Binding a DUF1735 domain-containing protein with an antibody Fv

The target is a DUF1735 domain-containing protein from Bacteroidota: MAITLWSACKKDYPVDEDGLLITSRTECYVSNFELLGTDYVTVRTKAAVIDTLAQTIRVEVFNGTDLKNLYPQFSLITDAKLDPKIVGKVDFSNLASPKVWTVVSGNRQVRKPYTVYITVQPR

The starting Fv, numbered sequentially along each chain: VH: QVQLVQSGAEVKKPGASVKVSCKGSGYTFNDYAMHWVRQAPGQRLEWIGEIRHKYGEIWYNQKFKGRVTLTVDISASTAYMELSSLRSEDTAVYYCARKKLSPKPENGFDVWGQGTLVTVSS VL: DVVMTQSPLSLPVTPGEPASISCRSSQSLLNNNGNNLLNWYLQKPGQSPQLLIYGGSNRFSGVPDRFSGSGSGTDFTLKISRVEAEDVGVYYCMQTLRIPRTFGQGTKVEIK

A model of the two together, with the target as the first chain:
């Protein structure tokens, strides 16, 4: 069977179940993490600290924040996606049990869990 | 009727920030992703980023890395694009445009806002 | 980035004549379902863009029959079978396969 050059150069990129392109990219990181209250205003006192080696996100929120009704948003590296999907509000009130979301690379083969640690600003 | 209505024109100095709003009406806001696109005078359209606010996922054109922030107020059916550290080359009309959330990626931007002129001049 | 190249960049037409606009991408836009992730938009003077064609060849709701899209992979064509005065404006192709989404330079269609 002869292999043609056009077959080697044809780039038919698969699309996954979320309608997102599956690529050759292996990067799995978060570039920014936002946390919004029910009024869709940030509850962060400052930018989240993201450690891509430790795979952690550390966020300080204002004193008095309603931790049960927050909207997290992840800014992702090109072609990456989040697993599981976030649907609606997230309850962060159990600070002893941090939430984990996995960043899935563009090729869908590299998976890196990110742990989100919330601290509440002191009075 | 389905529409996206954007905030009014802005005049800014270099180094400032601008935040453009885009209010959706006549449809289920969470069933759509919001895209932002700009057009400098006489130039082609340029994609800025996408927010899938239902799923908490955001992607940016890396050209704008660190300068653009996309947010949504779902209760007000309003998307926002904030661009910081403005430069004269950021002078453009900024559009919001919706795309249906679907496993069928061939869908287009079927409704666009009217555009917001942002002028950056010293 | 996927580079989108349109030709011609300027297209003066007489009303009632056909018009044809070419769009080429630097990469195939064909996905695993056999769909081309290529849209066509019209931006009329002083207006925001409006969707004409999605998936390379599908007319968006309310778009007249005189508009048709064809092509696959890297080469795409938009045809207007009989240009009307209301068709003047700038036509853009856009690829939606890869981030960042990218547009062609635009083709200005005008009545001569």
């Amino acid at each position: 069977m002869a292999i043609t050059l056009w077959s080697a150069c044809k780039k038919d990129y698969p699309v996954d179940e979320d309608g997102l392109l599956i690529t050759s990219r292996t990067e799995c990181y978060v570039s920014n993490f936002e946390l919004l209250g029910t009024d869709y205003v940030t509850v962060r006192t400052k930018a989240a600290v993201i450690d891509t080696l430790a795979q952690t996100i550390r966020v300080e929120v204002f004193n008095g924040t309603d931790l049960k009704n927050l909207y997290p948003q992840f800014s992702l590296i090109t072609d990456a996606k989040l697993d599981p999907k976030i649907v609606g509000k997230v309850d962060f009130s159990n600070l002893a049990s941090p939430k984990v979301w996995t960043v899935v690379s563009g090729n869908r083969q590299v998976r890196k869990p990110y742990t989100v640690y919330i601290t509440v600003q002191p009075r | 009727q389905v529409q996206l209505v954007q905030s009014g024109a802005e005049v800014k100095k270099p180094g400032a920030s601008v935040k453009v709003s885009c209010k959706g009406s006549g449809y289920t806001f969470n069933d759509y992703a919001m895209h932002w696109v700009r057009q400098a005078p006489g130039q082609r359209l340029e994609w800025i980023g996408e927010i899938r606010h239902k799923y908490g996922e955001i992607w940016y054109n890396q050209k704008f890395k660190g300068r653009v922030t996309l947010t949504v107020d779902i209760s007000a059916s309003t998307a926002y694009m904030e661009l910081s550290s403005l430069r004269s080359e950021d002078t453009a009309v900024y559009y919001c445009a919706r795309k249906k959330l679907s496993p069928k990626p061939e869908n287009g931007f079927d409704v666009w806002g009217q555009g917001t002129l942002v002028t950056v001049s010293s | 980035d996927v580079v989108m190249t349109q030709s011609p960049l300027s297209l003066p037409v007489t009303p009632g004549e056909p018009a044809s606009i070419s769009c080429r991408s630097s990469q195939s836009l064909l996905n695993n379902n056999g769909n081309n992730l290529l849209n066509w938009y019209l931006q009329k003077p002083g207006q925001s863009p409006q969707l004409l064609i999605y998936g390379g060849s599908n007319r968006f709701s309310g778009v007249p029959d005189r508009f048709s899209g064809s092509g696959s992979g890297t080469d795409f064509t938009l045809k207007i079978s009989r240009v009307e005065a209301e068709d003047v404006g700038v036509y853009y192709c856009m690829q939606t396969l890869r981030i960042p989404r990218t547009f062609g330079q635009g083709t200005k269609v005008e009545i001569k």

All structures, and all verdicts on whether binding goes up, goes down or holds, are computed rather than measured.

Round 1 examines I to K at VL position 99, in CDR-L3, where the isoleucine rests against target T78. Predicted binding is greatly enhanced, and this variant becomes the reference, the design that later mutations build on and are compared with. The lysine only grazes target R25, T78 and D79, while VH I58 gains contact with target S75 and VL R98 hydrogen-bonds to target Y13. A positive charge probably suits the neighborhood of acidic D79 better than a hydrophobic group does.

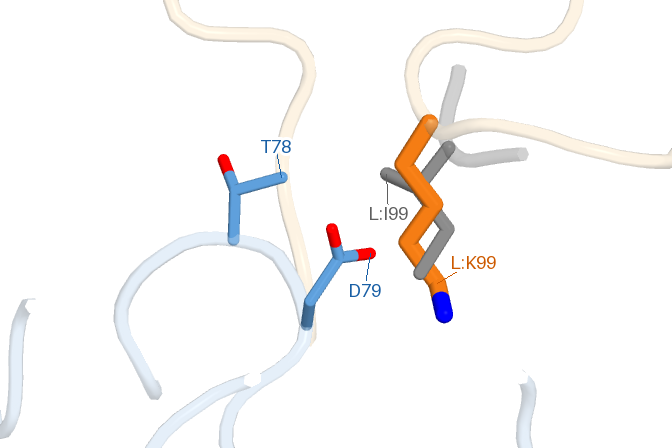
I to K at VL position 99 near target T78 and D79, with the old side chain gray, the new one orange and target residues blue. Throughout, dashed lines are the polar contacts of just the one model drawn; a bond that most other predictions lack is treated as absent in the text.

Round 2 tries Y to I at VH position 55, in CDR-H2, where the tyrosine lies against target K85 and V87. With this mutation, affinity is expected to fall, so the tyrosine stays. Isoleucine merely brushes target I86, and seems too short to cover the loop as the aromatic ring does.

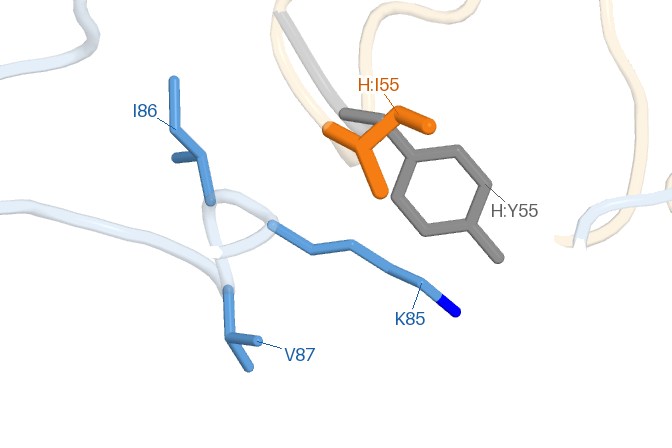
Y to I at VH position 55, with target K85, I86 and V87.

Round 3 pairs P to K at VH position 103, in CDR-H3, with N to S at VL position 32, in CDR-L1. The proline lightly touches target V15 and G19, and the asparagine sits against target D12, Y13 and P14. Predicted binding is better than that of the reference, and both mutations carry forward. The lysine lies along target E17 and G19, while the serine keeps only P14. VH R52 gains a hydrogen bond to the backbone of target D18, and VL L97 loses target L21. Lysine may suit this acidic loop, but neither mutation can be credited alone.

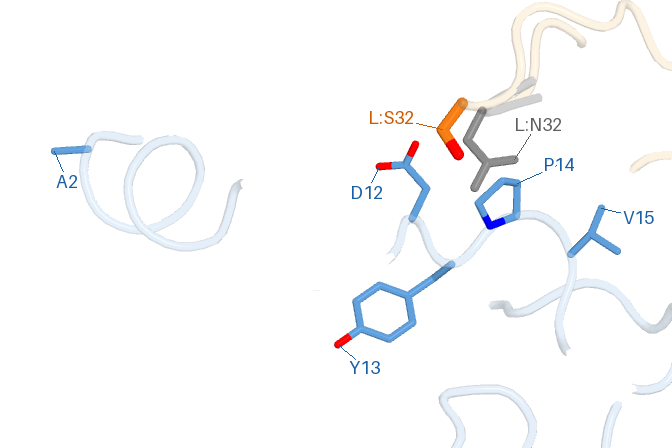
N to S at VL position 32, with target D12, Y13, P14 and V15.

Round 4 makes R to E at VL position 98, in CDR-L3, where the arginine now has no consistent target contact. According to the structural model, the mutation increases binding, and it joins the reference. The glutamate leans on target Y13 and hydrogen-bonds to it. Hydrogen bonds also form from VL N31 to the Y13 backbone, and from the VL K99 backbone to target R25. The shorter, acidic side chain plausibly helps seat Y13 against VL.

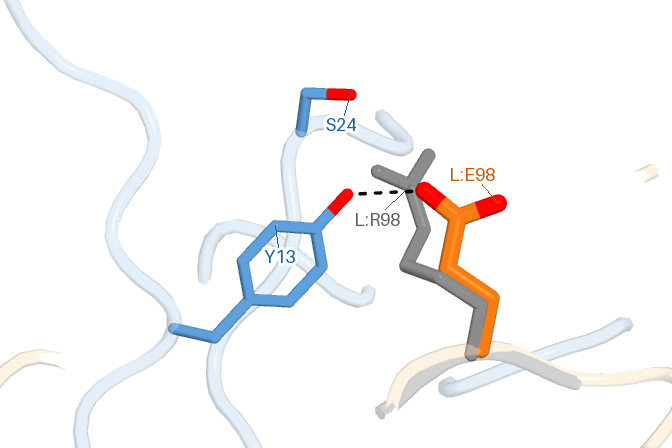
R to E at VL position 98, with target Y13 and S24.

Round 5 looks at W to Y at VH position 59, in CDR-H2. The tryptophan nestles against target L20, L76 and T78 and hydrogen-bonds to the backbone of target A80. Computed binding is diminished, and the reference stands. Tyrosine keeps the hydrogen bond and touches L76 and A80, but gives up L20 and T78. VH E57 also loses its packing with target L82, as does VH K103 with target E17. The smaller ring apparently cannot fill this site.

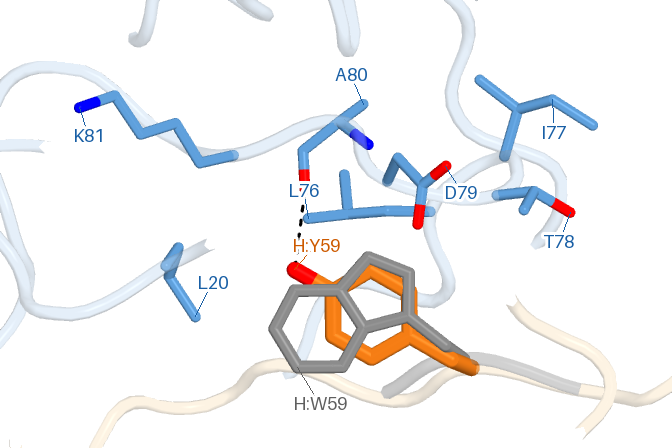
W to Y at VH position 59, with target L20 and L76 through K81.

Round 6 brings G to Y at VH position 56, in CDR-H2, where the glycine bonds backbone to backbone with target F74. Should the binder carry it, predicted affinity drops sharply, so glycine is kept. The F74 bond survives, and the tyrosine meets target Y71, P72, I86 and G88, hydrogen-bonding to the G88 backbone. VL N31, however, loses its bond to target Y13. Making room for a side chain here may strain the loop or shift the binder, outweighing the added contacts.

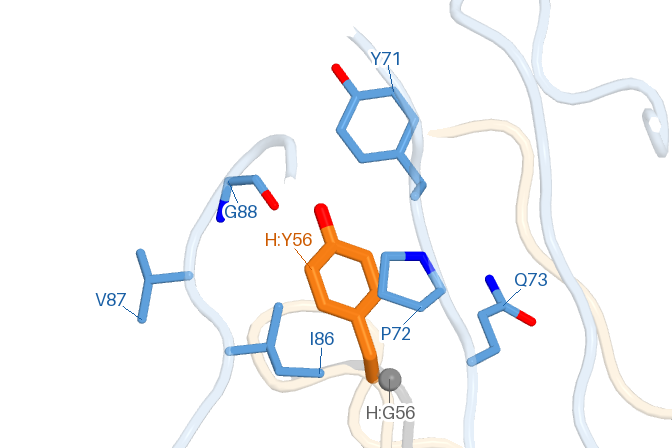
G to Y at VH position 56, with target Y71, P72, I86 and G88.

Round 7 combines Y to N at VH position 55 with G to P at VH position 56, replacing the ring against target K85 and V87 and the glycine paired with target F74. Modelled binding is far worse than that of the reference, and neither mutation is kept. The asparagine finds no stable partner, while the proline retains the F74 pairing and touches target I86. VL N31 and S32 lose their bonds to the backbone of target Y13 and D12, respectively. The missing ring and the rigid proline could both contribute.

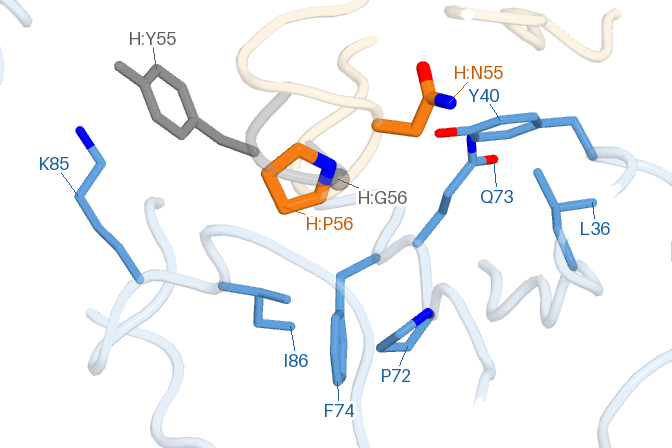
Y to N at VH position 55 and G to P at VH position 56, with target F74, K85 and I86.

Round 8 turns to L to S at VL position 97, in CDR-L3, where the leucine now presses on target Y13. In the model this decreases binding, so leucine remains. Serine makes only a glancing contact with target L21. VL N31 loses its packing against Y13, VL E98 its hydrogen bond to Y13, and VL S32 its backbone bond to target D12. The leucine likely provides a hydrophobic support that positions Y13 for its other partners.

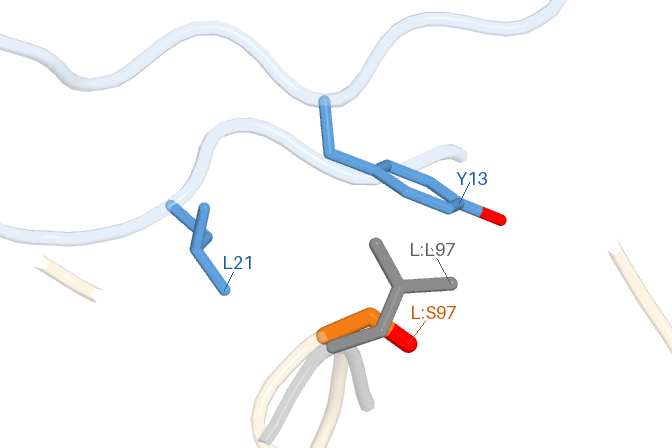
L to S at VL position 97, with target Y13 and L21.

Round 9 examines I to L at VH position 58, in CDR-H2, together with S to R at VH position 102, in CDR-H3. The isoleucine pairs its backbone with target F74 and L76 and touches target S75, while the serine skims target G19. Predicted binding is diminished, and both mutations are dropped. Leucine preserves the isoleucine's contacts and adds target Q73, arginine still only skims G19, and VH K103 gains a bond to the backbone of target E17. These contacts do not explain the decline.

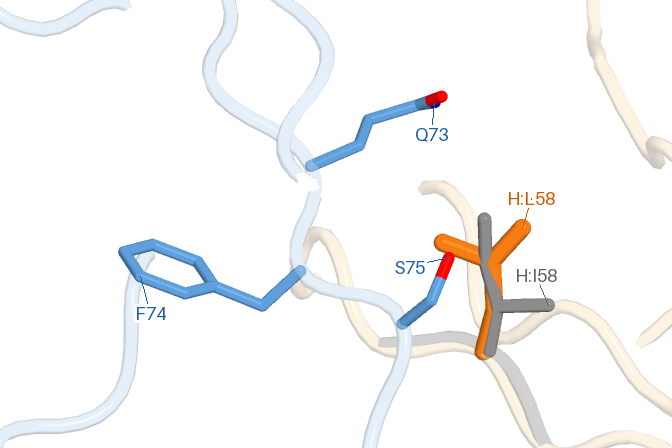
I to L at VH position 58, with target Q73, F74 and S75.

Round 10 tries G to L at VH position 56, the backbone partner of target F74. With leucine here, affinity is expected to fall steeply, and the reference is unchanged. Leucine keeps the pairing and contacts target Y71, P72, Q73 and I86. Farther off, VL N31 and S32 lose their hydrogen bonds to target Y13 and D12, and VL E98 comes close to the like charge of target D79. Every variant replacing this glycine fares much worse, suggesting that its small size or backbone freedom matters.

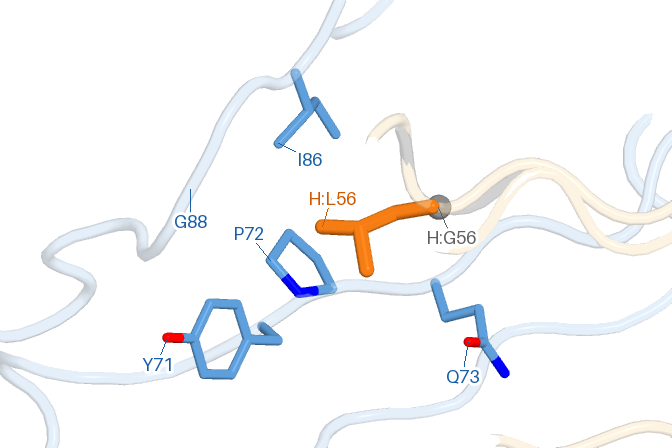
G to L at VH position 56, with target Y71, P72, Q73 and I86.

Round 11 joins W to Y at VH position 59 with S to F at VL position 32. The tryptophan contacts target L20, L76, T78 and A80, while the serine touches target D12 and P14 and shares a backbone bond with D12. Computed binding is far worse than that of the reference, so both are set aside. Tyrosine holds only L76 and the A80 bond, whereas phenylalanine keeps the serine's contacts. The drop exceeds that for the tyrosine alone, so the bulky phenylalanine probably adds a cost, though its contacts do not show why.

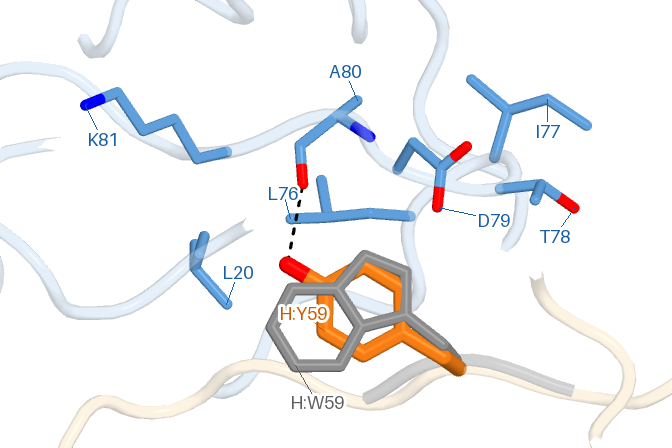
W to Y at VH position 59, with target L20, L76, T78 and A80.

Round 12 makes I to R at VH position 58, where isoleucine touches target S75 and pairs with the backbone of target F74 and L76. The model indicates decreased binding, and isoleucine stays. Arginine retains the backbone bonds but loses S75. Since the leucine variant keeps S75 and also falls behind, albeit with a second mutation, the advantage may lie in beta-branched isoleucine's preference for a strand conformation.

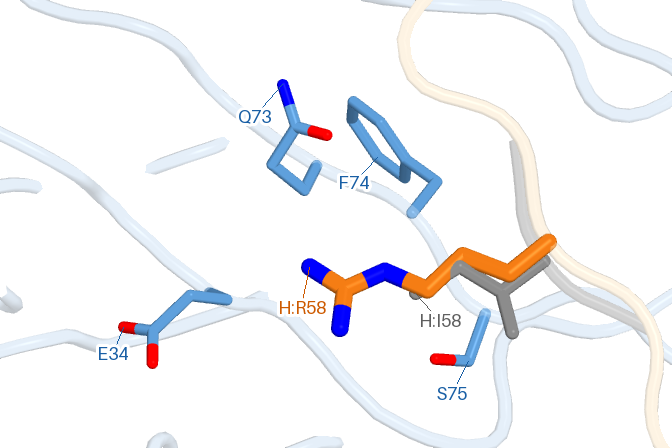
I to R at VH position 58, with target E34, Q73, F74 and S75.

Round 13 considers R to H at VH position 52, in CDR-H2. The arginine hydrogen-bonds to the backbone of target D18, rests on target L20 and sits near positively charged target K85. Predicted binding is essentially unaffected, and the reference keeps arginine. Histidine just reaches L20, and VH K103 trades its packing on target E17 for a bond to that residue's backbone. Relief of charge repulsion may offset the lost contacts.

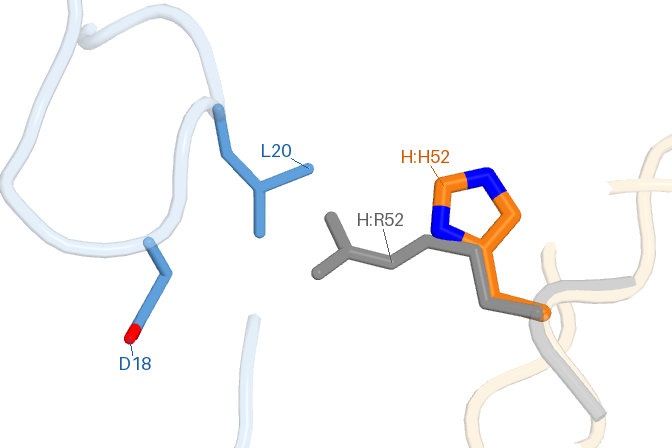
R to H at VH position 52, with target D18 and L20.

Round 14 tests P to N at VH position 105, in CDR-H3, where the proline fits against target V15 and L21. Should the binder carry it, predicted affinity falls a long way, so proline is retained. Asparagine only grazes target Y13. VH K103 loses target G19 and VL N31 loses Y13, while VL N33 gains target P14, VL K99 gains target T78, and VL E98 forms a salt bridge with target R25. A flexible, polar residue probably suits this hydrophobic patch poorly and lets the interface rearrange.

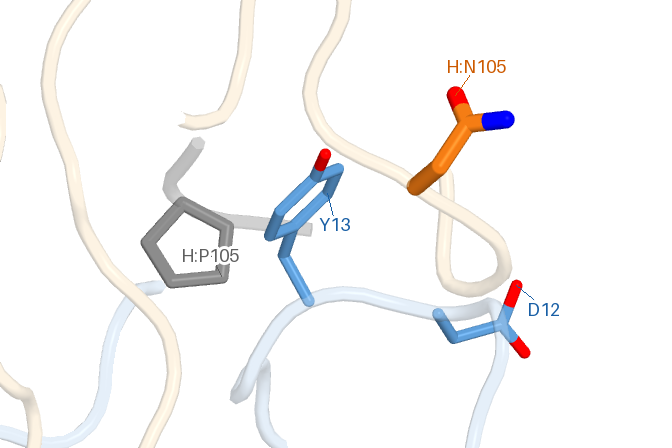
P to N at VH position 105, with target D12 and Y13 and the old binder overlaid on the new pose.

The best design overall is the reference from round 4, with VH K103 and VL S32, E98 and K99. It is predicted to bind far better than the start, and its interface is modelled with confidence.

Its sequence: VH: QVQLVQSGAEVKKPGASVKVSCKGSGYTFNDYAMHWVRQAPGQRLEWIGEIRHKYGEIWYNQKFKGRVTLTVDISASTAYMELSSLRSEDTAVYYCARKKLSKKPENGFDVWGQGTLVTVSS VL: DVVMTQSPLSLPVTPGEPASISCRSSQSLLNSNGNNLLNWYLQKPGQSPQLLIYGGSNRFSGVPDRFSGSGSGTDFTLKISRVEAEDVGVYYCMQTLEKPRTFGQGTKVEIK

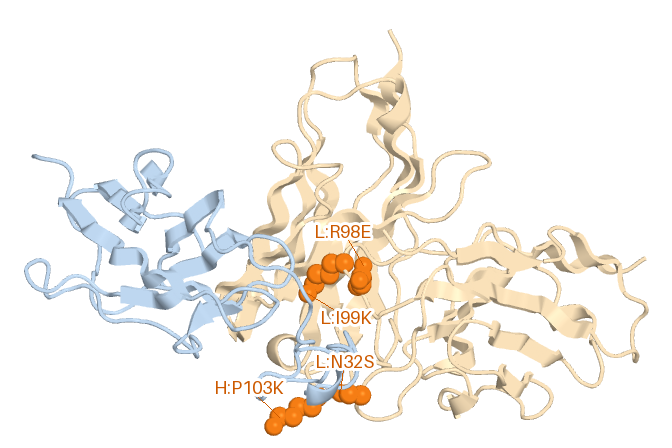
The final complex, with the target pale blue, the binder pale orange and side chains that differ from the start as orange spheres.

The predictions favor a binder whose CDR-H2 pairs backbone to backbone with the target strand from F74 to L76. In VH, that means glycine at 56 and isoleucine at 58, flanked by tyrosine at 55 over target K85 and V87 and tryptophan at 59 spanning target L20, L76 and T78. They also favor proline at VH 105 against target V15 and L21, while VH 52 accepts arginine or histidine.

In VL, they favor hydrophobic leucine at 97 and hydrogen-bonding glutamate at 98 around target Y13, plus lysine at 99, which forms a salt bridge with target D79 in the final model. Lysine at VH 103 and a small serine at VL 32 are favored as a pair. The changes to avoid are replacing VH G56 even when that adds contacts, shrinking the aromatics at VH 55 and 59, putting polar residues at VH 105 or VL 97, and probably adding bulk at VL 32.